User: The target is an orphan protein from Paraglaciecola.

Target sequence: MKFLLGLMLSLTLFGAVADEGDVADAALIAELKQYCNDIAEEDGTGGQNLNTFLLECVNNELTNEGYQKVEKI

Starting nanobody, numbered sequentially along the chain: QVQLQESGGGLVQAGSSLRLACAATGSRYPFIRMGWYRQAPGKQRGMVAIIKLEGRTEYADSVKGRFTISRDNAKNTVYLQMNSLKPEDTATYYCHASELPFPGGRFIELDYWGQGTQVTVSS

Predicted complex (target, then binder):
Amino acid sequence: MKFLLGLMLSLTLFGAVADEGDVADAALIAELKQYCNDIAEEDGTGGQNLNTFLLECVNNELTNEGYQKVEKI
Amino acid sequence: QVQLQESGGGLVQAGSSLRLACAATGSRYPFIRMGWYRQAPGKQRGMVAIIKLEGRTEYADSVKGRFTISRDNAKNTVYLQMNSLKPEDTATYYCHASELPFPGGRFIELDYWGQGTQVTVSS
């Protein structure tokens, strides 16, 4: 019973991750990071530190464009 | 306040070329996307071409190989080069731009539209 439950959880996790969008290349990430930095300078970060804001901002646009999120910037 | 102004439309014969331009004023930062949409009478407005921040482009299947979108970030202007025009390209062409501001601590996508420029292609 424990092995079947663990196997089912592993299969569902792999399936969900595999169905998310394309992997963004470095050029796209760099342009989005600069765009998001311009937003932070003009509108502020909502009280977050800059790196946390940039990650959220870049990932917001990546998901809008059908790309997988990134874990660090 | 952001305003988009199209130019370059007109009446041409099939097989001709036109170049549309759309100049933007009043933006506080670069647009995340710019593009061209078109609407013929009795039809829904449809995407023609989009250019994204780093220069990636998308085209409607009906215009691939004939139309080319480009942007000049220094002039805040997007262009549509339209070659080998067909009567079915007849429509009002609208410039579109979007930005992603962060007012009040959340992202809001704002879309801007021009007034449109008429392209008429006679057979």
């Amino acid at each position: 019973m424990k092995f079947l439950l663990g196997l089912m959880l592993s299969l569902t996790l792999f399936g969900a991750v595999a169905d998310e969008g394309d992997v963004a290349d470095a050029a796209l990430i760099a342009e989005l990071k600069q765009y998001c930095n311009d937003i932070a300078e003009e509108d502020g970060t909502g009280g977050q530190n800059l790196n946390t804001f940039l990650l959220e901002c870049v990932n917001n646009e990546l998901t809008n464009e059908g790309y997988q999120k990134v874990e660090k910037i | 306040q952001v305003q988009l102004q199209e130019s370059g439309g007109g009446l041409v014969q099939a097989g001709s070329s036109l170049r549309l331009a759309c100049a933007a004023t009043g933006s506080r930062y670069p647009f995340i996307r710019m593009g061209w949409y078109r609407q013929a009478p009795g039809k829904q407005r449809g995407m023609v071409a989009i250019i994204k921040l780093e220069g990636r482009t998308e085209y409607a299947d009906s215009v691939k190989g004939r139309f080319t979108i480009s942007r000049d970030n220094a002039k805040n202007t997007v262009y549509l080069q339209m070659n080998s025009l067909k009567p079915e390209d007849t429509a009002t062409y609208y410039c579109h731009a979007s930005e992603l501001p962060f007012p009040g601590g959340r992202f809001i996508e704002l879309d801007y539209w021009g007034q449109g420029t008429q392209v008429t292609v006679s057979s």

Advisor: The structures and outcomes discussed here are predictions from a structural model, plausible but not confirmed by measurement.

User: What does the substitution F102Y in the binder's CDR3 do?

Advisor: It makes the design more likely to bind, by the model. F102 rests against target T45 and F53, and its backbone hydrogen-bonds to target D43. Tyrosine keeps all of this and adds a hydrogen bond to target Q48, while binder P30 gains contact with target Y35 and D38. The hydroxyl probably helps by reaching a polar neighbour without sacrificing the ring. This design becomes the current lead.

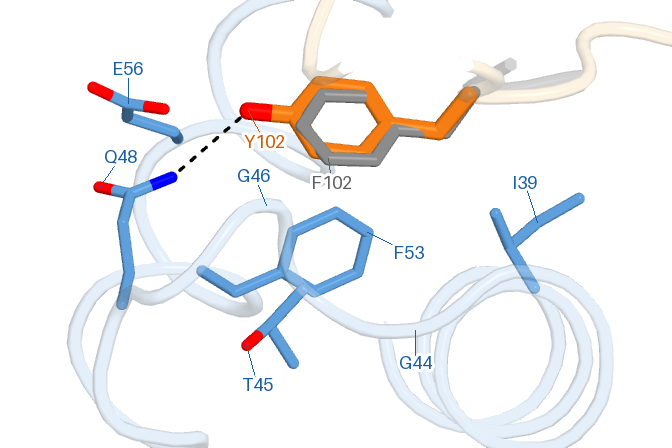
F102Y near target T45, Q48 and F53, with the old side chain in gray, the new one in orange and target residues in blue. The close-ups each come from a single predicted structure, whose polar contacts are dashed; a bond that most other predictions lack is treated as absent in the text.

User: What about L53W, in CDR2?

Advisor: The model rates it far less likely to bind. Binder L53 lies against Y35 on a target helix, and with tryptophan there is no reliable placement of the nanobody. The larger ring may not fit, though there are no new contacts to check that against. L53 stays.

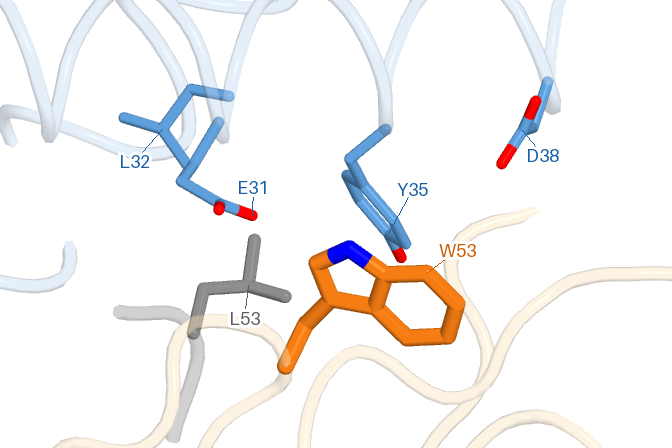
L53W with target E31, L32, Y35 and D38.

User: And K52Y, next door?

Advisor: Predicted binding becomes less likely. Binder K52 forms a salt bridge with target E65, whereas tyrosine touches E65 without offering a charge. Binder R33 also loses its bridge to E65, binder E54 ends up close to that like charge, and the P30 contacts disappear. This acidic spot appears to need a positive partner, so K52 is kept.

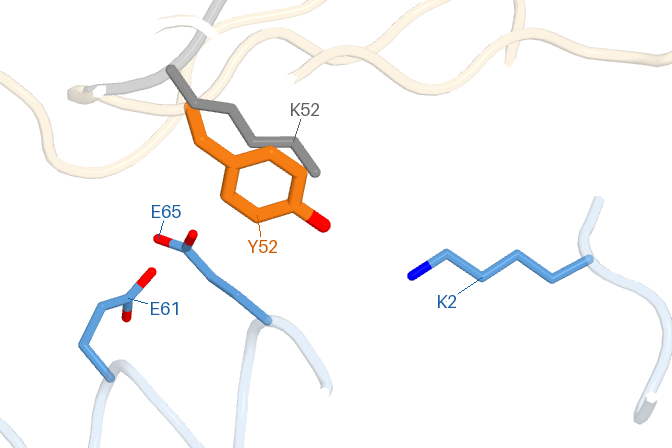
K52Y with target K2, E61 and E65.

User: How does P101R in CDR3 fare?

Advisor: The design is more likely to bind, according to the model. Proline only grazes target D43, while arginine lies against it and forms a salt bridge. Binder Y29 gains contact with target D38, and binder L100 with target I39, although Y29's hydrogen bond to D43 and the P30 contacts are lost. The new charge pair plausibly outweighs those losses. The current lead now carries F102Y and P101R.

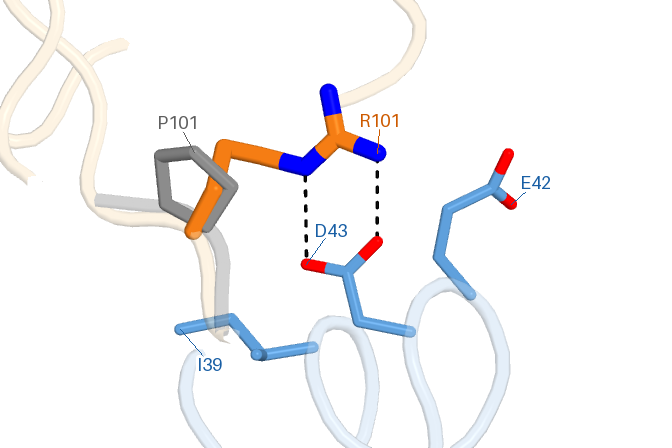
P101R with target I39, E42 and D43.

User: What happens with E54S in CDR2?

Advisor: The predicted chance of binding is about the same. Serine keeps the glutamate's contact with target L28 and adds hydrogen bonds to target E65, and binder R56 gains a salt bridge with target D22. In exchange, binder R33 loses its bridge to E65, and binder Y29 and I32 lose contact with target E42 and E61 respectively. Gains and losses seem to cancel, and the substitution is not adopted.

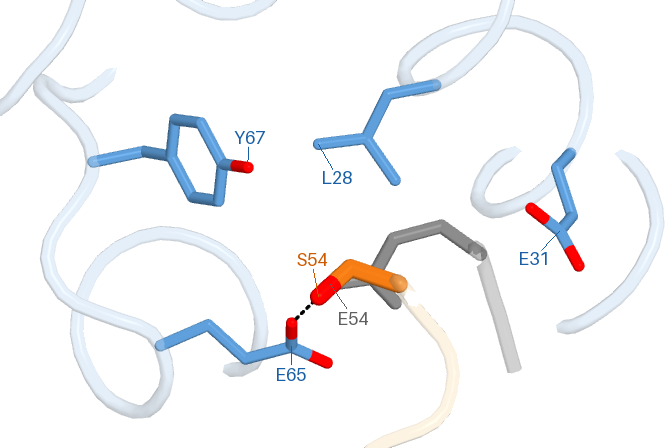
E54S with target L28, E31, E65 and Y67.

User: And L100T in CDR3?

Advisor: By the model, binding is more likely. Binder L100 sits against target Y35 and I39, with a backbone hydrogen bond to Y35. Threonine preserves these and also touches and hydrogen-bonds to target E61, while binder R33 gives up its salt bridge to E61. A small side chain with both a methyl and a hydroxyl seems suited to this border between nonpolar and acidic surface. L100T joins the current lead.

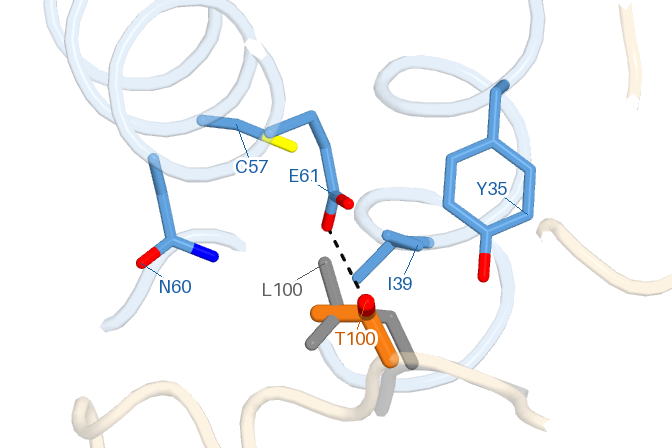
L100T with target Y35, I39, C57, N60 and E61.

User: What does Y29Q do in CDR1?

Advisor: It leaves the design far less likely to bind in the model. Binder Y29 spreads across target Y35, D38, I39 and E42 along one helix. With glutamine, the nanobody shifts and this residue meets target N60 instead. Binder R28 loses its salt bridge to target E42, binder E54 leaves target E31, and binder R101 no longer rests against target D43. The broad ring probably helps fix the whole orientation, so Y29 stays.

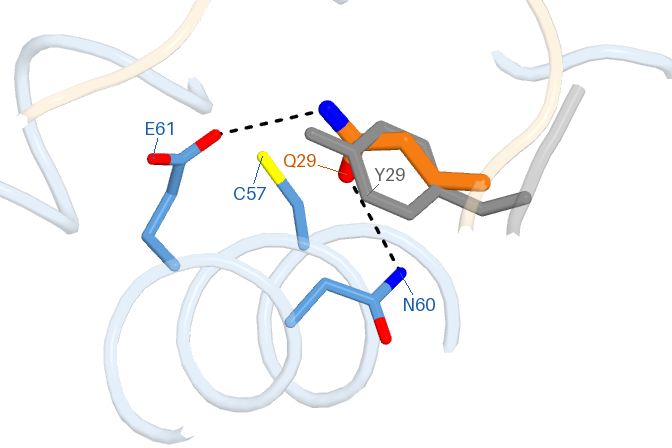
Y29Q with target C57, N60 and E61, the old binder laid onto the new pose.

User: What about E54S now that T100 is in place?

Advisor: This time the model finds binding less likely. Binder E54 touches target L28 and E31; serine keeps L28 and hydrogen-bonds to target E65, but drops E31. Binder R56 gains a bridge to target D22 and a hydrogen bond to E65's backbone, while binder Y29 leaves target E42. Now both R33 and K52 of the binder lose their bridges to E65, which may explain why a previously neutral substitution has a cost. E54 remains.

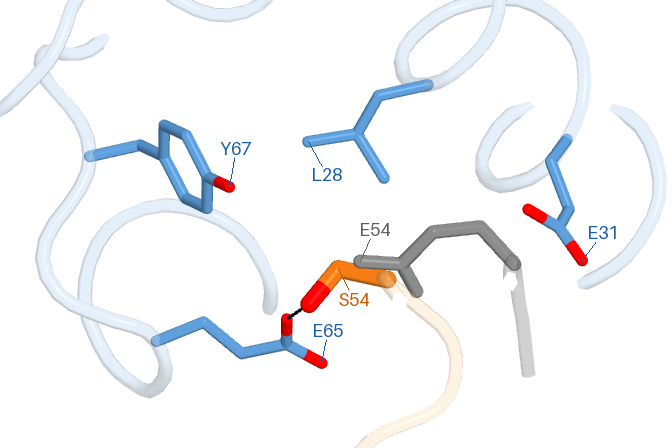
E54S in the T100 design, with target L28, E31, E65 and Y67.

User: How does T100M compare?

Advisor: It is less likely to bind than the current lead, by the model. Methionine keeps the interactions with target Y35 and I39 but loses threonine's contact and hydrogen bond with target E61. Binder R33 regains its bridge to E61, much as with leucine here, and that apparently does not compensate. T100 is retained.

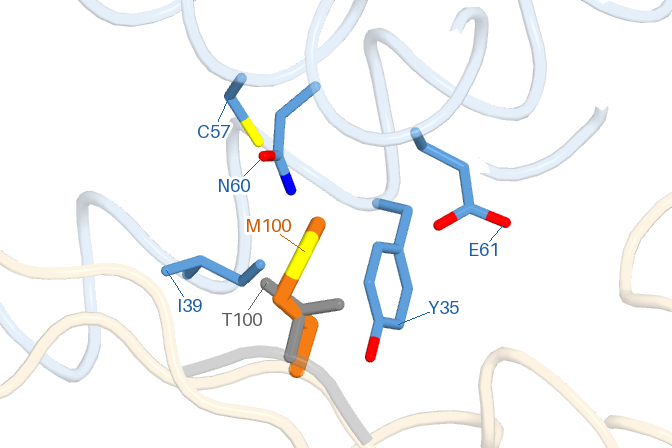
T100M with target Y35, I39, C57, N60 and E61.

User: And R101Y?

Advisor: The predicted likelihood of binding falls sharply. Tyrosine still lies against target D43 but cannot form arginine's salt bridge. Binder R28 picks up a bridge to D43 and binder T100 a hydrogen bond to target Y35, while binder E54 loses target E31. Taken with the proline result, this suggests that position 101 needs positive charge more than bulk. R101 stays.

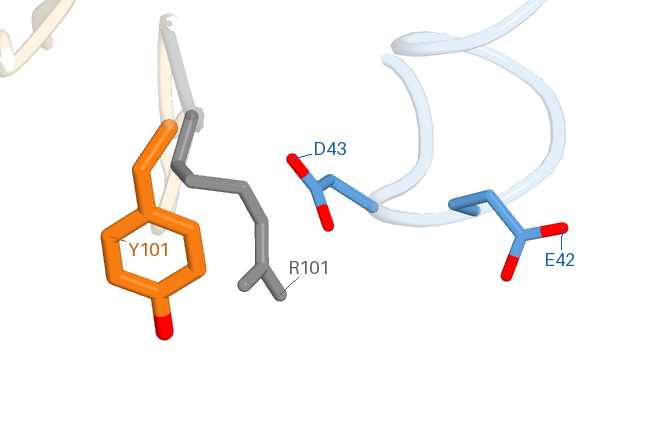
R101Y with target E42 and D43.

User: What comes of L53N?

Advisor: The model makes this variant far less likely to bind. Leucine's contact with target Y35 gives way to no dependable binding arrangement at all. Asparagine is similar in size but polar, so together with tryptophan it hints that this position needs a nonpolar side chain of moderate size. The current lead is unchanged.

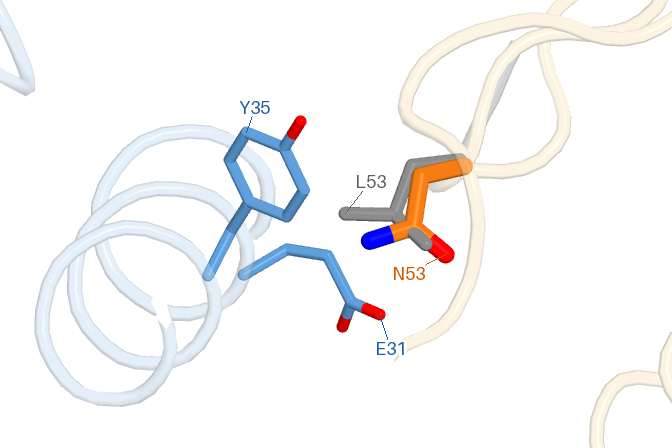
L53N with target E31 and Y35, the variant laid onto the earlier design's pose.

User: What about T100R?

Advisor: Binding is far less likely, by the model. Arginine keeps the interactions with target Y35 and I39 and replaces threonine's hydrogen bond to target E61 with a salt bridge. Binder Y102 gains contacts along target D43, G44 and T45, but binder F107 loses target E56 and N60, and binder E54 loses target E31. The long side chain may unsettle CDR3, so a matching charge alone is not enough. Threonine is kept.

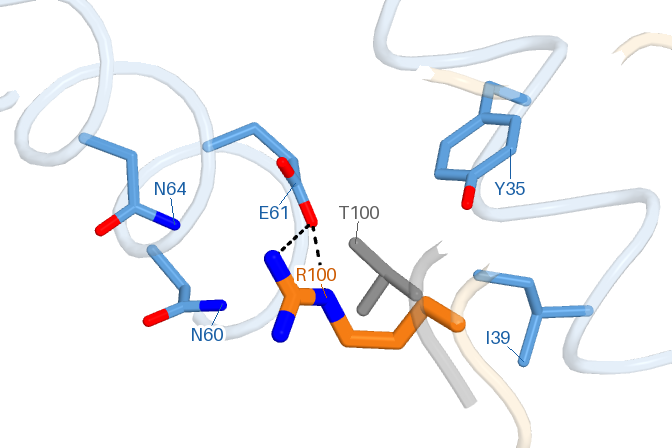
T100R with target Y35, I39, N60, E61 and N64.

User: How does E54F do?

Advisor: The model judges it less likely to bind. Phenylalanine keeps target L28, trades target E31 for L32 and E65, and binder R28 gains contact with target E42. A ring beside leucines looks reasonable, and the contacts do not clearly explain the drop. The current lead keeps E54.

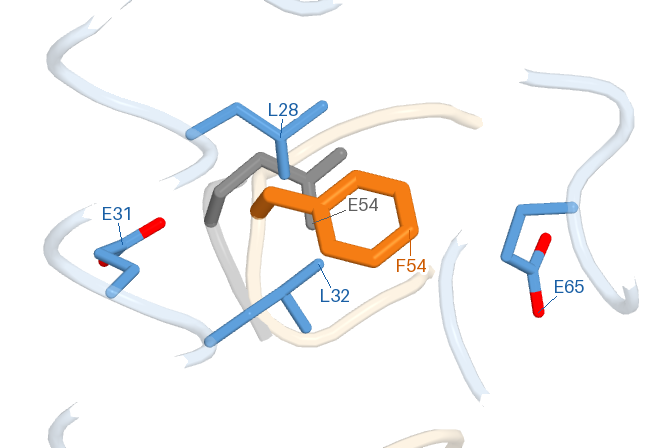
E54F with target L28, E31, L32 and E65.

User: And R28K in CDR1?

Advisor: The design is about as likely to bind as before, in the model's view. Binder R28 forms a salt bridge with target E42, which lysine only brushes. That bridge may matter little, or a nearby positive charge may suffice. With no gain, R28 stays.

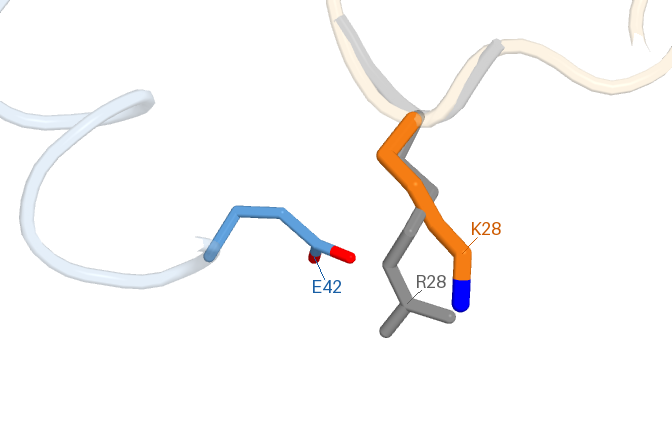
R28K with target E42.

User: What does Y102R do?

Advisor: It makes predicted binding far less likely. Arginine keeps tyrosine's hydrogen bond to target Q48 and contact with target F53, and adds a salt bridge to target E56. However, it loses target T45 and the backbone hydrogen bond to target D43, both of which phenylalanine and tyrosine maintain. Elsewhere, binder R28 gains contact with target E42 and binder E54 loses target E31. An aromatic ring probably seats this loop better, and Y102 is retained.

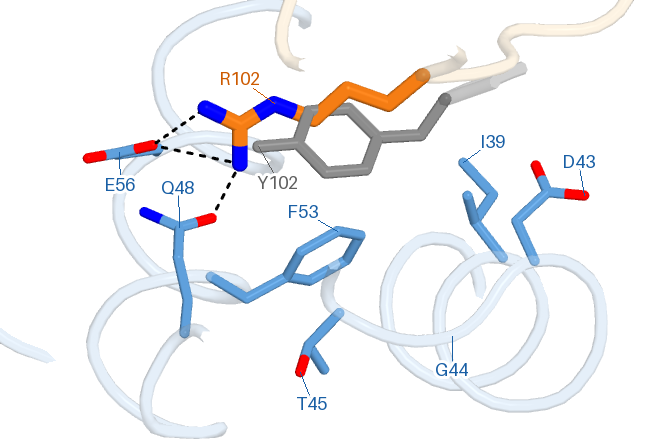
Y102R with target I39, D43, G44, T45, Q48, F53 and E56.

User: What about R56L in CDR2?

Advisor: By the model, the design is far less likely to bind. Binder R56 forms a salt bridge with target D25 and both rests against and hydrogen-bonds to target Y67. Leucine hardly reaches Y67, and binder Y29 and E54 lose target E42 and E31 respectively. Arginine's reach and charged tip seem to secure these target loop residues, so R56 stays.

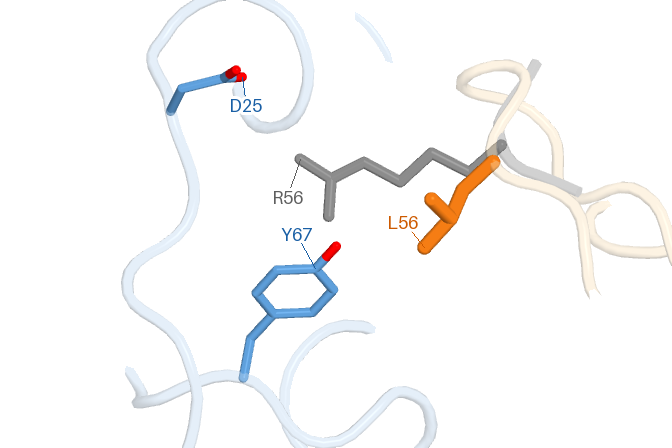
R56L with target D25 and Y67.

User: Which design comes out best overall?

Advisor: The one carrying L100T, P101R and F102Y, all in CDR3. The model rates it far more likely to bind than the starting nanobody, with moderate confidence in its interface.

Final sequence: QVQLQESGGGLVQAGSSLRLACAATGSRYPFIRMGWYRQAPGKQRGMVAIIKLEGRTEYADSVKGRFTISRDNAKNTVYLQMNSLKPEDTATYYCHASETRYPGGRFIELDYWGQGTQVTVSS

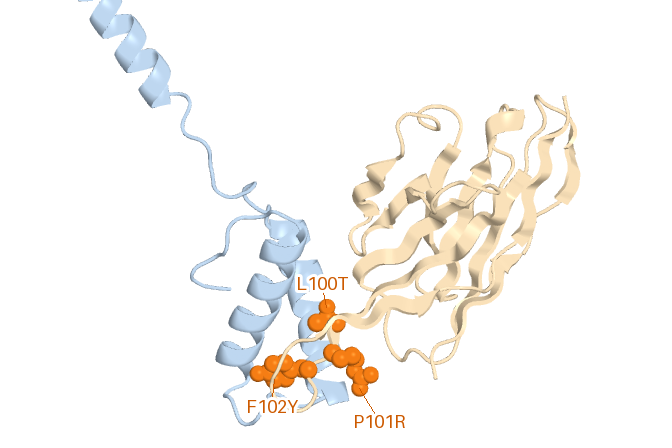
The whole final complex, with the target in pale blue, the binder in pale orange and side chains that differ from the start as orange spheres.

User: What does this target want from a binder?

Advisor: The predictions favor well-placed positive charges around a core of nonpolar contacts. That core centres on target Y35, I39 and F53. It is served by an aromatic ring at binder 29, leucine at 53, a small hydroxyl-bearing threonine at 100 that reaches target E61, and tyrosine at 102 that reaches target Q48. Binder I32 and F107 also contribute contacts but are untested.

Around the core, the predictions favor binder R101 facing target D43, K52 facing target E65 alongside the untested R33, and R56 facing target D25 and Y67. Binder 28 accepts arginine or lysine, and neither serine nor phenylalanine improves on glutamate at 54.

They disfavor removing the charge at binder 52, 56 or 101, losing the ring at 29 or 102, putting a bulky or polar residue at 53, and using a long side chain at 100. Even on this acidic target, arginine at 100 or 102 lowers the predicted chance of binding despite a new salt bridge, so added charge appears to help only where the surrounding fit survives.